# Mutating a nanobody against a putative zinc ribbon domain protein

The surface this nanobody covered ran from the target's N-terminal loops across a group of helices, mixing aromatic and aliphatic side chains with several glutamates. The target was a putative zinc ribbon domain protein, or possibly one domain of it.

Target sequence: MDEMDDLPVCQSCGMPLEDDEMKGTNKDGSRSDDYCFYCFADGAFTRKMTLEEMIQSNIRFLDEWIRSTGIEMTEEEAIEQLREYLPTLKRWKS

Starting nanobody: QVQLVESGGGSVQAGGSLRLSCAASGQISKDQIFGWFRQAPGKEREGVAALVARNGGAYYADSVKGRFTVSLDNAKNTVYLQMNSLKPEDTALYYCAAEPFLLFLSRPGEESVYWGQGTQVTVSA

Backbone model:
């Protein structure tokens, strides 16, 4: 059991939620405690997608990340990291 | 806000070893990826190694594979870079940084990437 909850993060994409401005909105307009503004608005996810689709949407940026950092990570390695990470977030748990 | 402070730099002869430390002033999150970067005079800053905090996955620039090892000590909130078989071309100012794990949020220049003064590594022939 991982008890490292010192930094609240979006339970859809992992974005830090330290500031209320980063939080999404519930149907009544209040701030979401679980999700960021990019992922969640008006009480619903802004993009309906499966876990596999979320993984692929992140993989599309892998080449840019490699170019900007110079650090090597294969597509297979990146997919494996995403498959381990994303299910730890509420949105992607079965 | 997490503050990162690099240390452990110095001068060594080619073939030598150094261990750099990156101490975090705040709690380290399992949702972060840490990076070591370096910049030599007249060159652009380049990535050296990255570490996924949650599971210790480590990734390297091609030029340092097999010679450098990145690691994390959670108890000390410190990321290390062990540098072996050092070469003159490894001479640079070394920086550490932390970013959210998701790749599309790890864009260069984002507010979650902090660059301190760095720690100097000098490798003489």
């Amino acid at each position: 059991m991982d008890e490292m909850d010192d930094l609240p993060v979006c339970q859809s994409c992992g974005m830090p939620l330290e500031d209320d401005e980063m939080k999404g909105t519930n149907k009544d307009g209040s701030r979401s405690d679980d999700y960021c503004f990019y992922c969640f608005a008006d009480g619903a996810f802004t993009r309906k997608m499966t876990l596999e689709e979320m993984i692929q949407s992140n993989i599309r940026f892998l080449d840019e990340w490699i170019r900007s950092t110079g650090i090597e990570m294969t597509e297979e390695e990146a997919i494996e990291q995403l498959r381990e990470y994303l299910p730890t977030l509420k949105r992607w748990k079965s | 806000q997490v503050q990162l402070v690099e240390s452990g730099g110095g001068s060594v002869q080619a073939g030598g070893s150094l261990r750099l430390s990156c101490a975090a002033s705040g709690q380290i999150s399992k949702d972060q990826i840490f990076g070591w970067f370096r910049q030599a005079p007249g060159k652009e800053r380049e990535g050296v190694a990255a570490l996924v905090a949650r599971n210790g996955g480590a990734y390297y620039a091609d030029s340092v594979k097999g010679r450098f090892t990145v690691s994390l000590d959670n108890a000390k909130n410190t990321v290390y870079l062990q540098m072996n078989s050092l070469k003159p071309e490894d001479t640079a100012l070394y920086y550490c940084a932390a970013e959210p794990f998701l790749l599309f949020l790890s864009r260069p220049g984002e507010e979650s990437v902090y660059w301190g003064q760095g720690t100097q590594v000098t490798v003489s022939a």

All structures here were predicted and every outcome reflects a computed interface score, with nothing confirmed by experiment. Numbering is sequential along each chain, without an antibody scheme. In each round, a script mutated the best binder so far, the incumbent, and the variant was compared with it.

## The margins of CDR1 and CDR3

Round 1 combined Q32Y in CDR1 with P108K and E111S in CDR3, at positions that had no consistent contact with the target. The variant was superior by the score and became the incumbent. Y32 only grazed target L7, and the other two still made no lasting contact, but the nanobody settled differently. Binder R54 reached target T88, L102 reached Y85 and R107 reached F61, while K30 left M4 and R54 lost its salt bridge to E84. The gain may have come from this repositioning, and no single mutation could be credited.

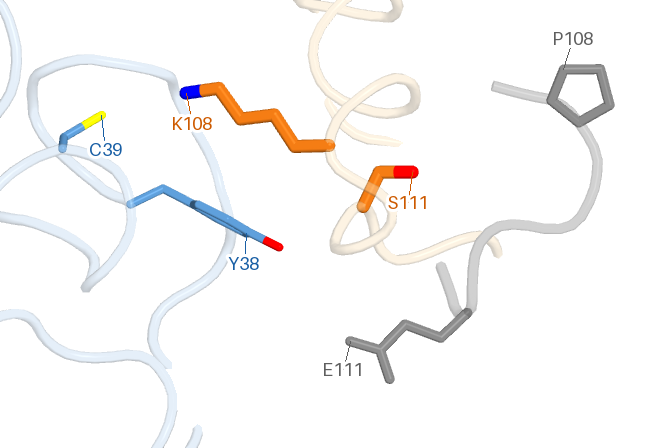
P108K and E111S near target Y38 and C39, with the old binder overlaid on the new pose, old side chains gray, new ones orange and target residues blue. Only one of the repeated predictions is pictured each time, with dashes for its possible hydrogen bonds; only those that persist from model to model count as bonds in the text.

Round 2 tried D31N, L102M and E110S. Binder D31 had hydrogen-bonded to target Y85, L102 had rested against C13, Y85 and L86, and E110 had hydrogen-bonded to Y38. The score was essentially unchanged, so the incumbent stayed. Both hydrogen bonds disappeared, and M102 moved to target G14 and P16. In a shifted pose, binder V2 and Y32 met target M4 and S111 bonded to E18, which perhaps offset the losses.

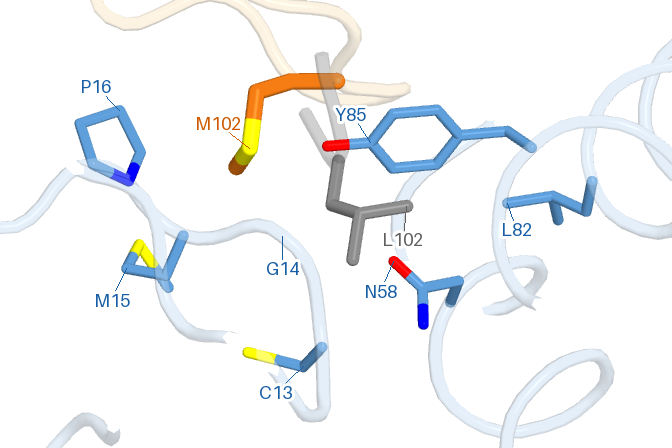
L102M with target C13, G14, P16 and Y85.

Round 3 put L102M alongside E110T and N55S, the last replacing a CDR2 asparagine that had hydrogen-bonded to target Q81 and E84. This set was predicted to diminish binding. S55 kept only the Q81 bond, T110 lost target Y38, and M102 again lay toward G14 and P16. Binder D31 also lost its bond to target Y85. Serine may have been too short to bridge two partners, and this time no new contacts elsewhere compensated.

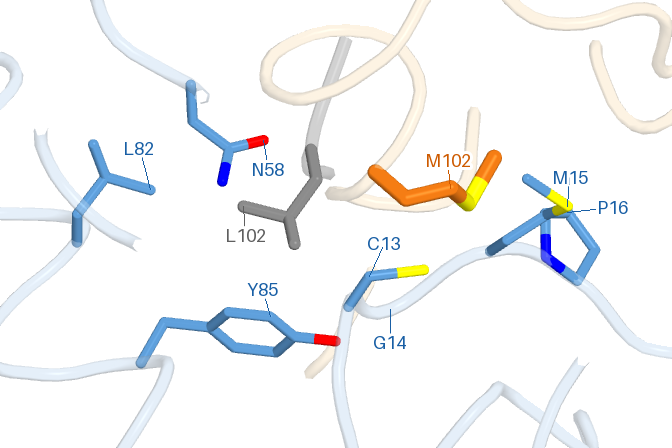
L102M beside target G14, M15 and P16.

## CDR2 and the contacts with target Y85 and W65

In round 4, G57S and Y59L changed CDR2. Binder G57 had brushed target Q81, while Y59 had lain against M73 and E77 and hydrogen-bonded to Q81. The variant was far inferior by the score. It could not be placed reliably, so there were no new contacts to read. Leucine lacks tyrosine's broad ring and hydroxyl, a plausible cost, though the serine may also have contributed.

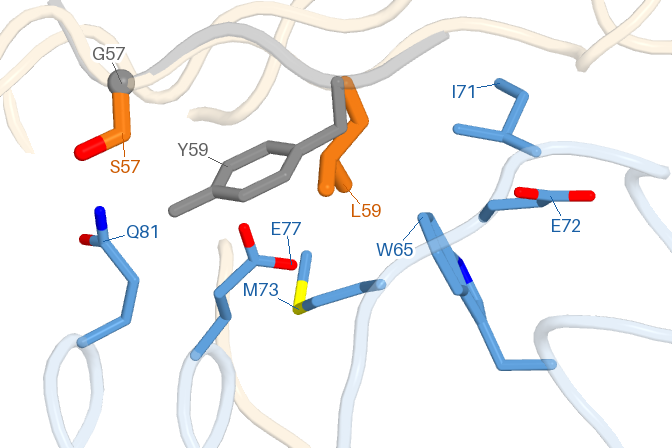
Y59L and G57S overlaid on the earlier pose, near target M73, E77 and Q81.

Round 5 brought S29F, D31W and F104L. Binder S29 had no regular partner, D31 had bonded to target Y85, and F104 had leaned on W65. Together they were predicted to diminish binding sharply, and no trustworthy complex emerged. Two bulky additions to CDR1 and the loss of an aromatic pairing in CDR3 were all possible causes.

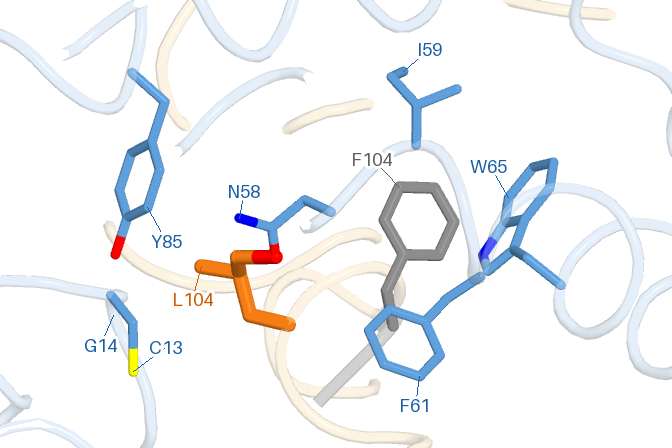
F104L with target N58, F61 and W65.

Round 6 paired D31N with G57A, changing the binder residues that had bonded to target Y85 and skimmed Q81. The pair was inferior by the score. N31 still touched Y85 but without the hydrogen bond, and A57 stayed marginal. Binder R54 and R107 lost target T88 and F61. Aspartate is the stronger acceptor for a tyrosine hydroxyl, but D31N had also appeared in the level result of round 2, so it could not simply be blamed.

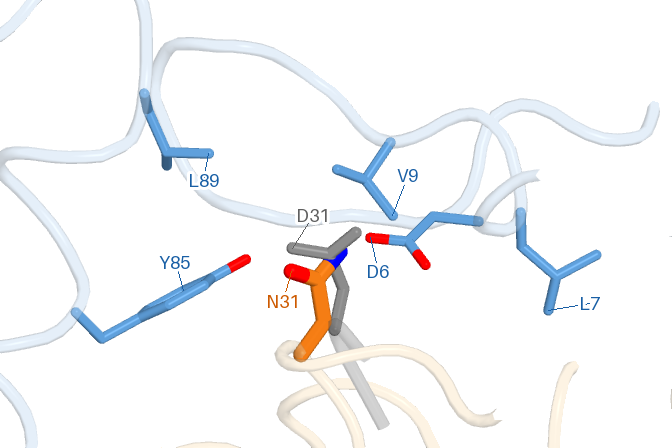
D31N near target V9, Y85 and L89.

Round 7 made D31Y, R54E and Y59S, where the old side chains had met target Y85, T88 and the M73/E77/Q81 patch, respectively. Predicted binding was greatly diminished, and the model found no dependable placement. Serine would leave most of the tyrosine's space empty, and a glutamate close to target E84 might be repelled.

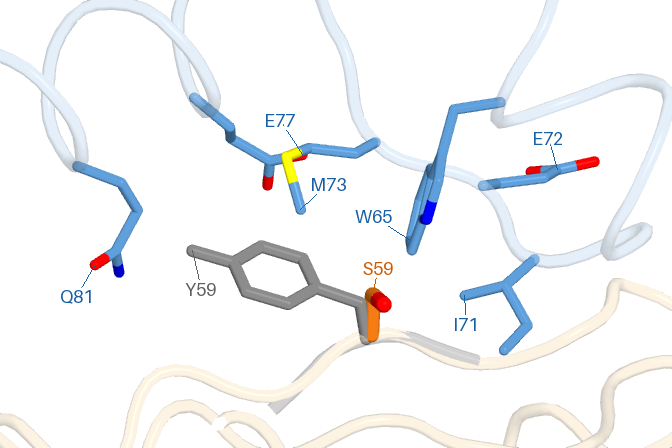
Y59S overlaid on the earlier pose, with target M73, E77 and Q81.

## The CDR3 loop and its CDR2 neighbors

Round 8 tested L102R and Y114F. Binder L102 had sat among target C13, Y85 and L86, and Y114 had just reached E18. By the score this was much inferior, with the binding mode left unresolved. A charged arginine probably suited the leucine's largely nonpolar site poorly, although the lost hydroxyl at 114 was not tested separately.

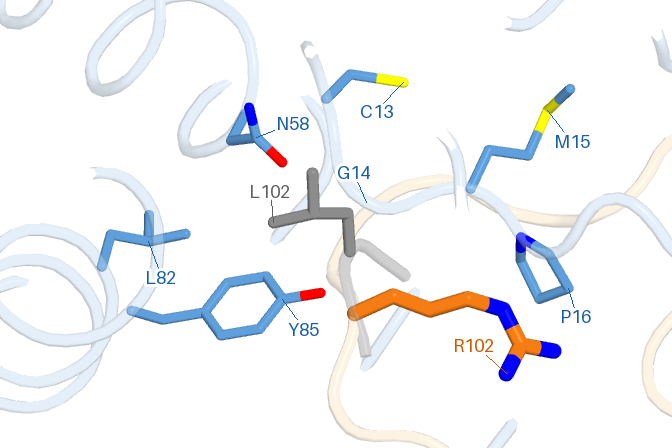
L102R among target C13, G14, P16 and Y85.

R54N and F104K followed in round 9, replacing the binder's contacts with target T88 and W65. They were predicted to diminish binding severely. With no credible pose to inspect, one could only infer that lysine was a poor substitute for a ring beside tryptophan, or that asparagine offered too little nonpolar surface at 54.

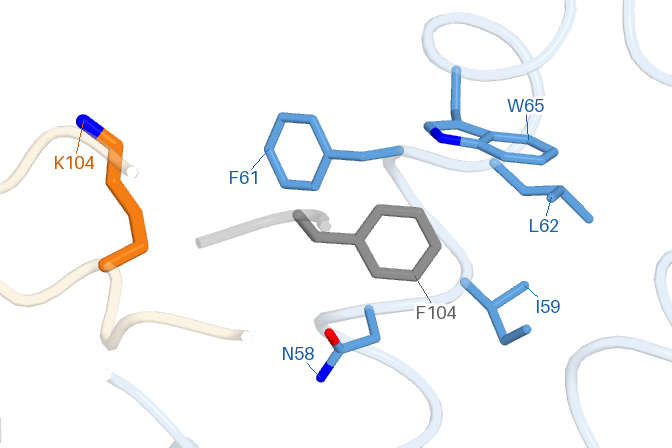
F104K overlaid on the earlier pose, near target F61, L62 and W65.

Round 10 combined A50K and Y59N. The small binder A50 had fitted against target W65 and I71, and Y59 against M73, E77 and Q81. The result was far inferior by the score, and its orientation on the target was uncertain. Lysine may have crowded a tight nonpolar spot, while asparagine could not supply the ring's surface.

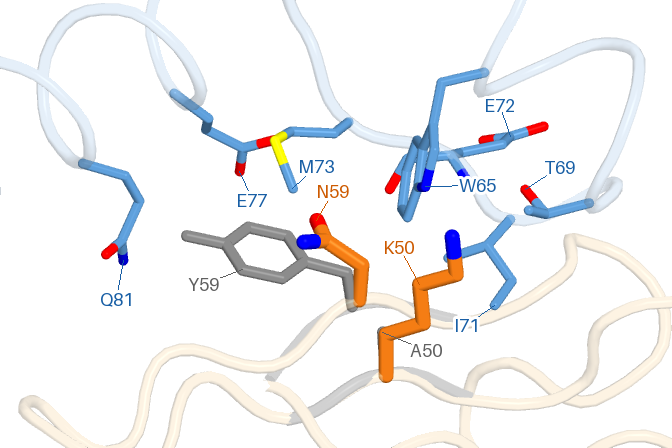
Y59N and A50K overlaid on the earlier pose, with target W65, I71, M73 and Q81.

Round 11 introduced F101Y, L102D and L105R. Binder F101 had pressed against target Q81 and Y85, L102 against C13, Y85 and L86, and L105 had no stable partner. A large drop in binding was predicted, and the complex could not be modelled with confidence. Two charges and a hydroxyl in this hydrophobic stretch would probably have been costly to bury.

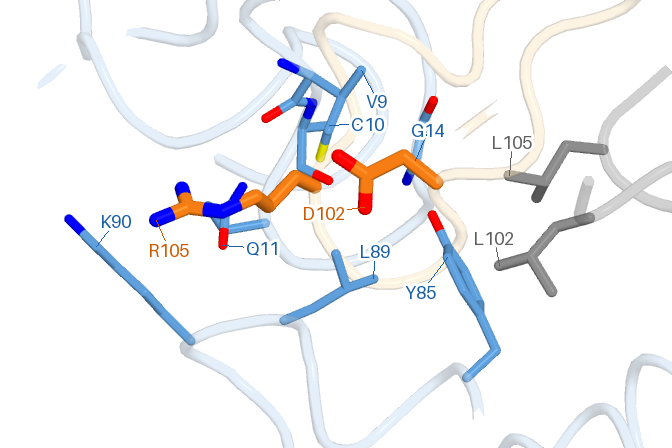
L102D and L105R overlaid on the earlier pose, near target V9, G14, Y85 and L89.

Round 12 took F101Y again, with D31I and F104N. Binder D31 and F101 had shared target Y85, and F104 had touched W65. This combination proved far inferior by the score and gave no reliable geometry. Isoleucine cannot accept the hydrogen bond and asparagine offers little to a tryptophan ring, so the added hydroxyl at 101 was only one suspect.

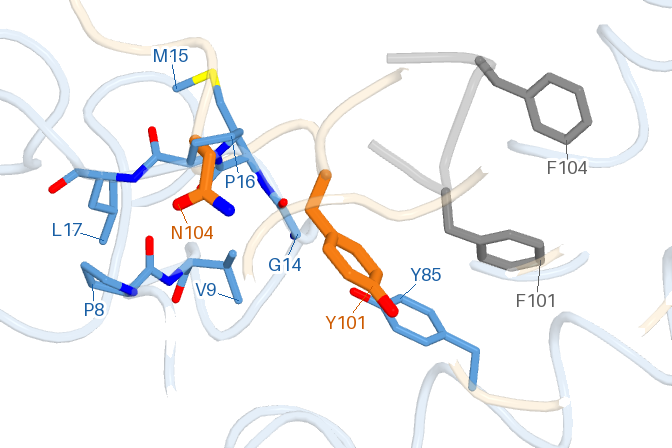
F101Y and F104N overlaid on the earlier pose, near target G14, M15, P16 and Y85.

## Around target Q81 and F61

Round 13 applied Y59F and F101R to two binder aromatics that had both contacted target Q81, the former through a hydrogen bond. The pair was predicted to diminish binding. F59 still covered target M73, E77 and Q81 but could not form that bond, and R101 left Q81 and Y85 for G14 and P16. The nanobody moved, and binder D31 lost its bond to target Y85. Unlike the earlier Y59 variants, this one retained an interpretable pose, suggesting that the ring mattered.

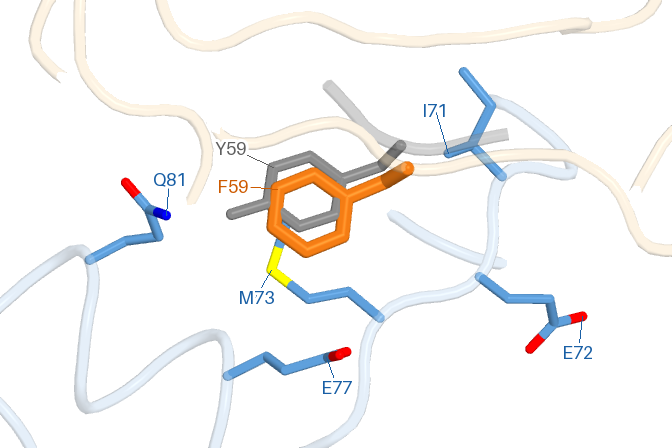
Y59F against target M73, E77 and Q81.

Round 14 consisted of D31G, F104L and E110D, whose original residues had engaged target Y85, W65 and Y38, respectively. The variant came out inferior by the score. G31 hardly reached Y85, and D110 lost Y38. L104 traded W65 for target N58, including a backbone hydrogen bond, and binder F101 gained target L82. These gains apparently did not cover the losses, but they showed that F104L alone need not have caused the collapse in round 5.

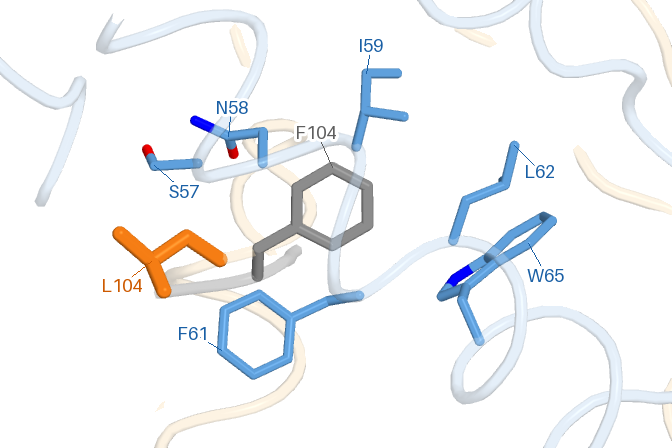
F104L near target N58, F61 and W65.

In round 15, L103V and R107N altered a binder leucine with no persistent contact and an arginine that had lain against target F61. Predicted binding was diminished. V103 still had no partner and N107 still touched F61, so the contacts did not explain the decline.

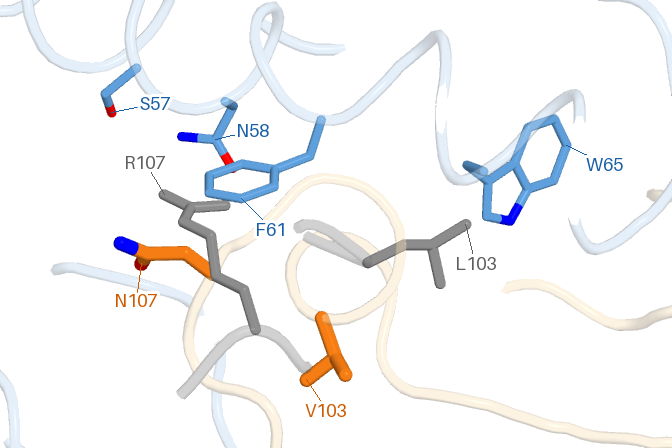
R107N and L103V near target N58, F61 and W65.

Round 16 grouped Y59R, P100V and R107Y. Binder Y59 had covered target M73 and E77 and bonded to Q81, P100 had met P16, and R107 had met F61. The score rated the variant far inferior, and no convincing pose was found. Arginine might have paired with target E77, but any such benefit was possibly outweighed by losing the ring or the proline's restraint on CDR3.

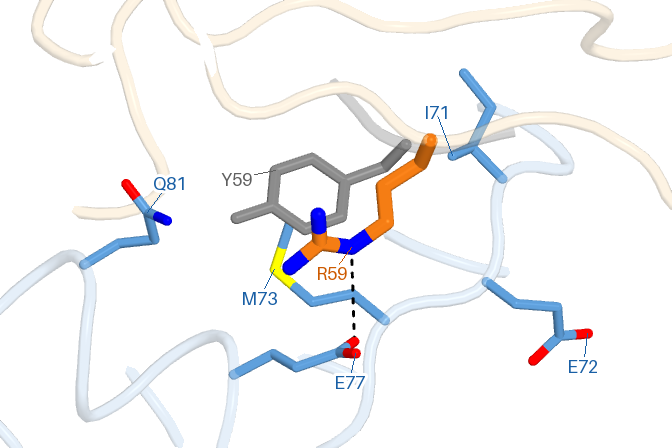
Y59R with target M73, E77 and Q81.

## Target T88 and the N-terminal loop

Round 17 tried R54Q, F101D and L105I. Binder R54 had touched target T88, F101 had touched Q81 and Y85, and L105 had lacked a firm contact. The trio was predicted to diminish binding substantially and left the placement in doubt. Exchanging a phenyl ring for a short, charged side chain at 101 was a likely cause, though it was not isolated.

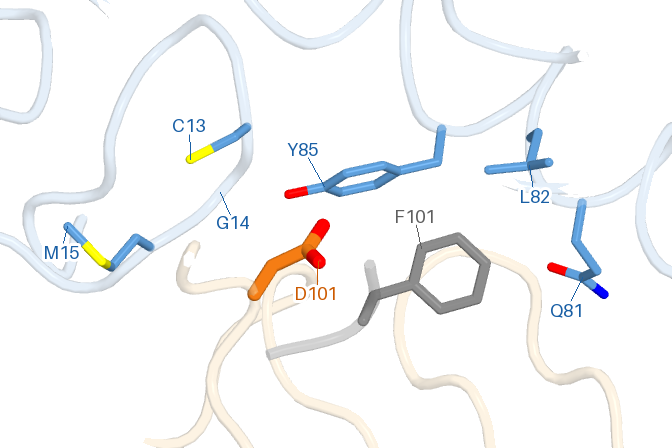
F101D overlaid on the earlier pose, near target Q81, L82 and Y85.

Round 18 paired Q27F with R54L. Binder Q27 had hydrogen-bonded to the backbone of target M4 and touched D5, while R54 had rested on T88. The variant was superior by the score and replaced the incumbent. F27 gave up the hydrogen bond but spread across target D5, D6 and L7. L54 nestled against E84, Y85 and T88, and binder K30 gained a hydrogen bond to T88. Broader nonpolar contact probably helped, which would fit the poor showing of variants with glutamate, asparagine or glutamine at 54, but the two mutations could not be separated.

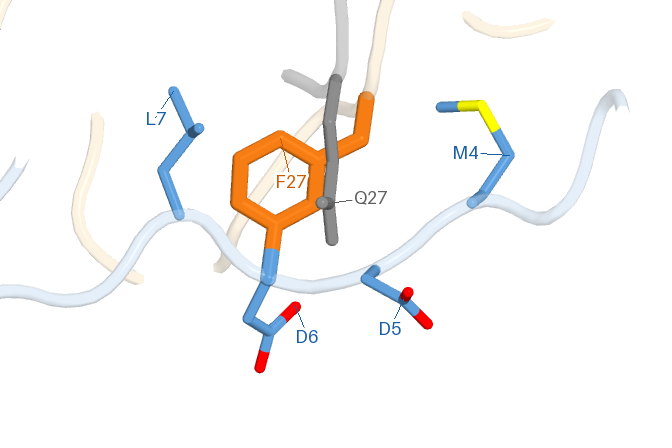
Q27F along target M4, D5, D6 and L7.

## The whole interface

The round 18 design was the best overall, carrying Q32Y, P108K and E111S from round 1 plus Q27F and R54L. It was far superior to the start by the score, although its predicted interface was only moderately confident.

Final nanobody: QVQLVESGGGSVQAGGSLRLSCAASGFISKDYIFGWFRQAPGKEREGVAALVALNGGAYYADSVKGRFTVSLDNAKNTVYLQMNSLKPEDTALYYCAAEPFLLFLSRKGESSVYWGQGTQVTVSA

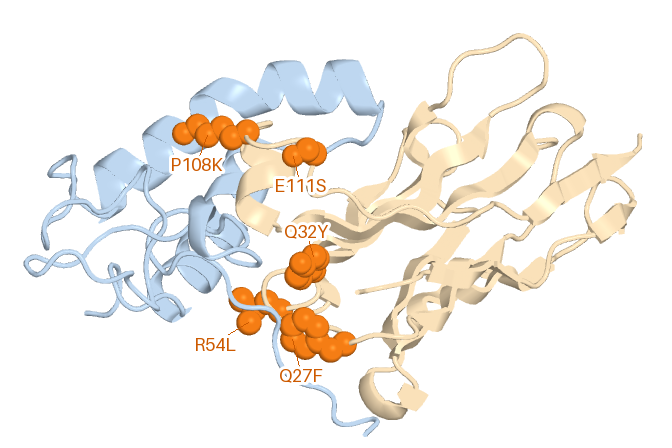
The final complex, with the target pale blue, the binder pale orange and side chains that differ from the start as orange spheres.

Because mutations always came in groups, the preferences at single positions remained inferences. The predictions favored a hydrophobic CDR3, with binder F101 against target Q81, L82 and Y85, L102 against C13, Y85 and L86, and F104 against W65. In the final model, binder P100 also met target P16, and L105 met L62 and L82.

Around that core, they favored tyrosine at binder 59 to cover target M73 and E77 and bond to Q81, asparagine at 55 to bridge Q81 and E84, and a small residue at 50 beside I71. Aspartate at 31 supplied a hydrogen bond to target Y85, though one variant lost it without a net penalty. The binder's framework added backbone bonds from G47 to target T69 and from Y60 to E72. At the rim, the predictions favored an aromatic at 27 along the target's N-terminal loop together with leucine at 54.

The changes to avoid, by these predictions, were charged or polar replacements at binder 101, 102 and 104, loss of the ring at 59, and bulky residues at 31 or 50.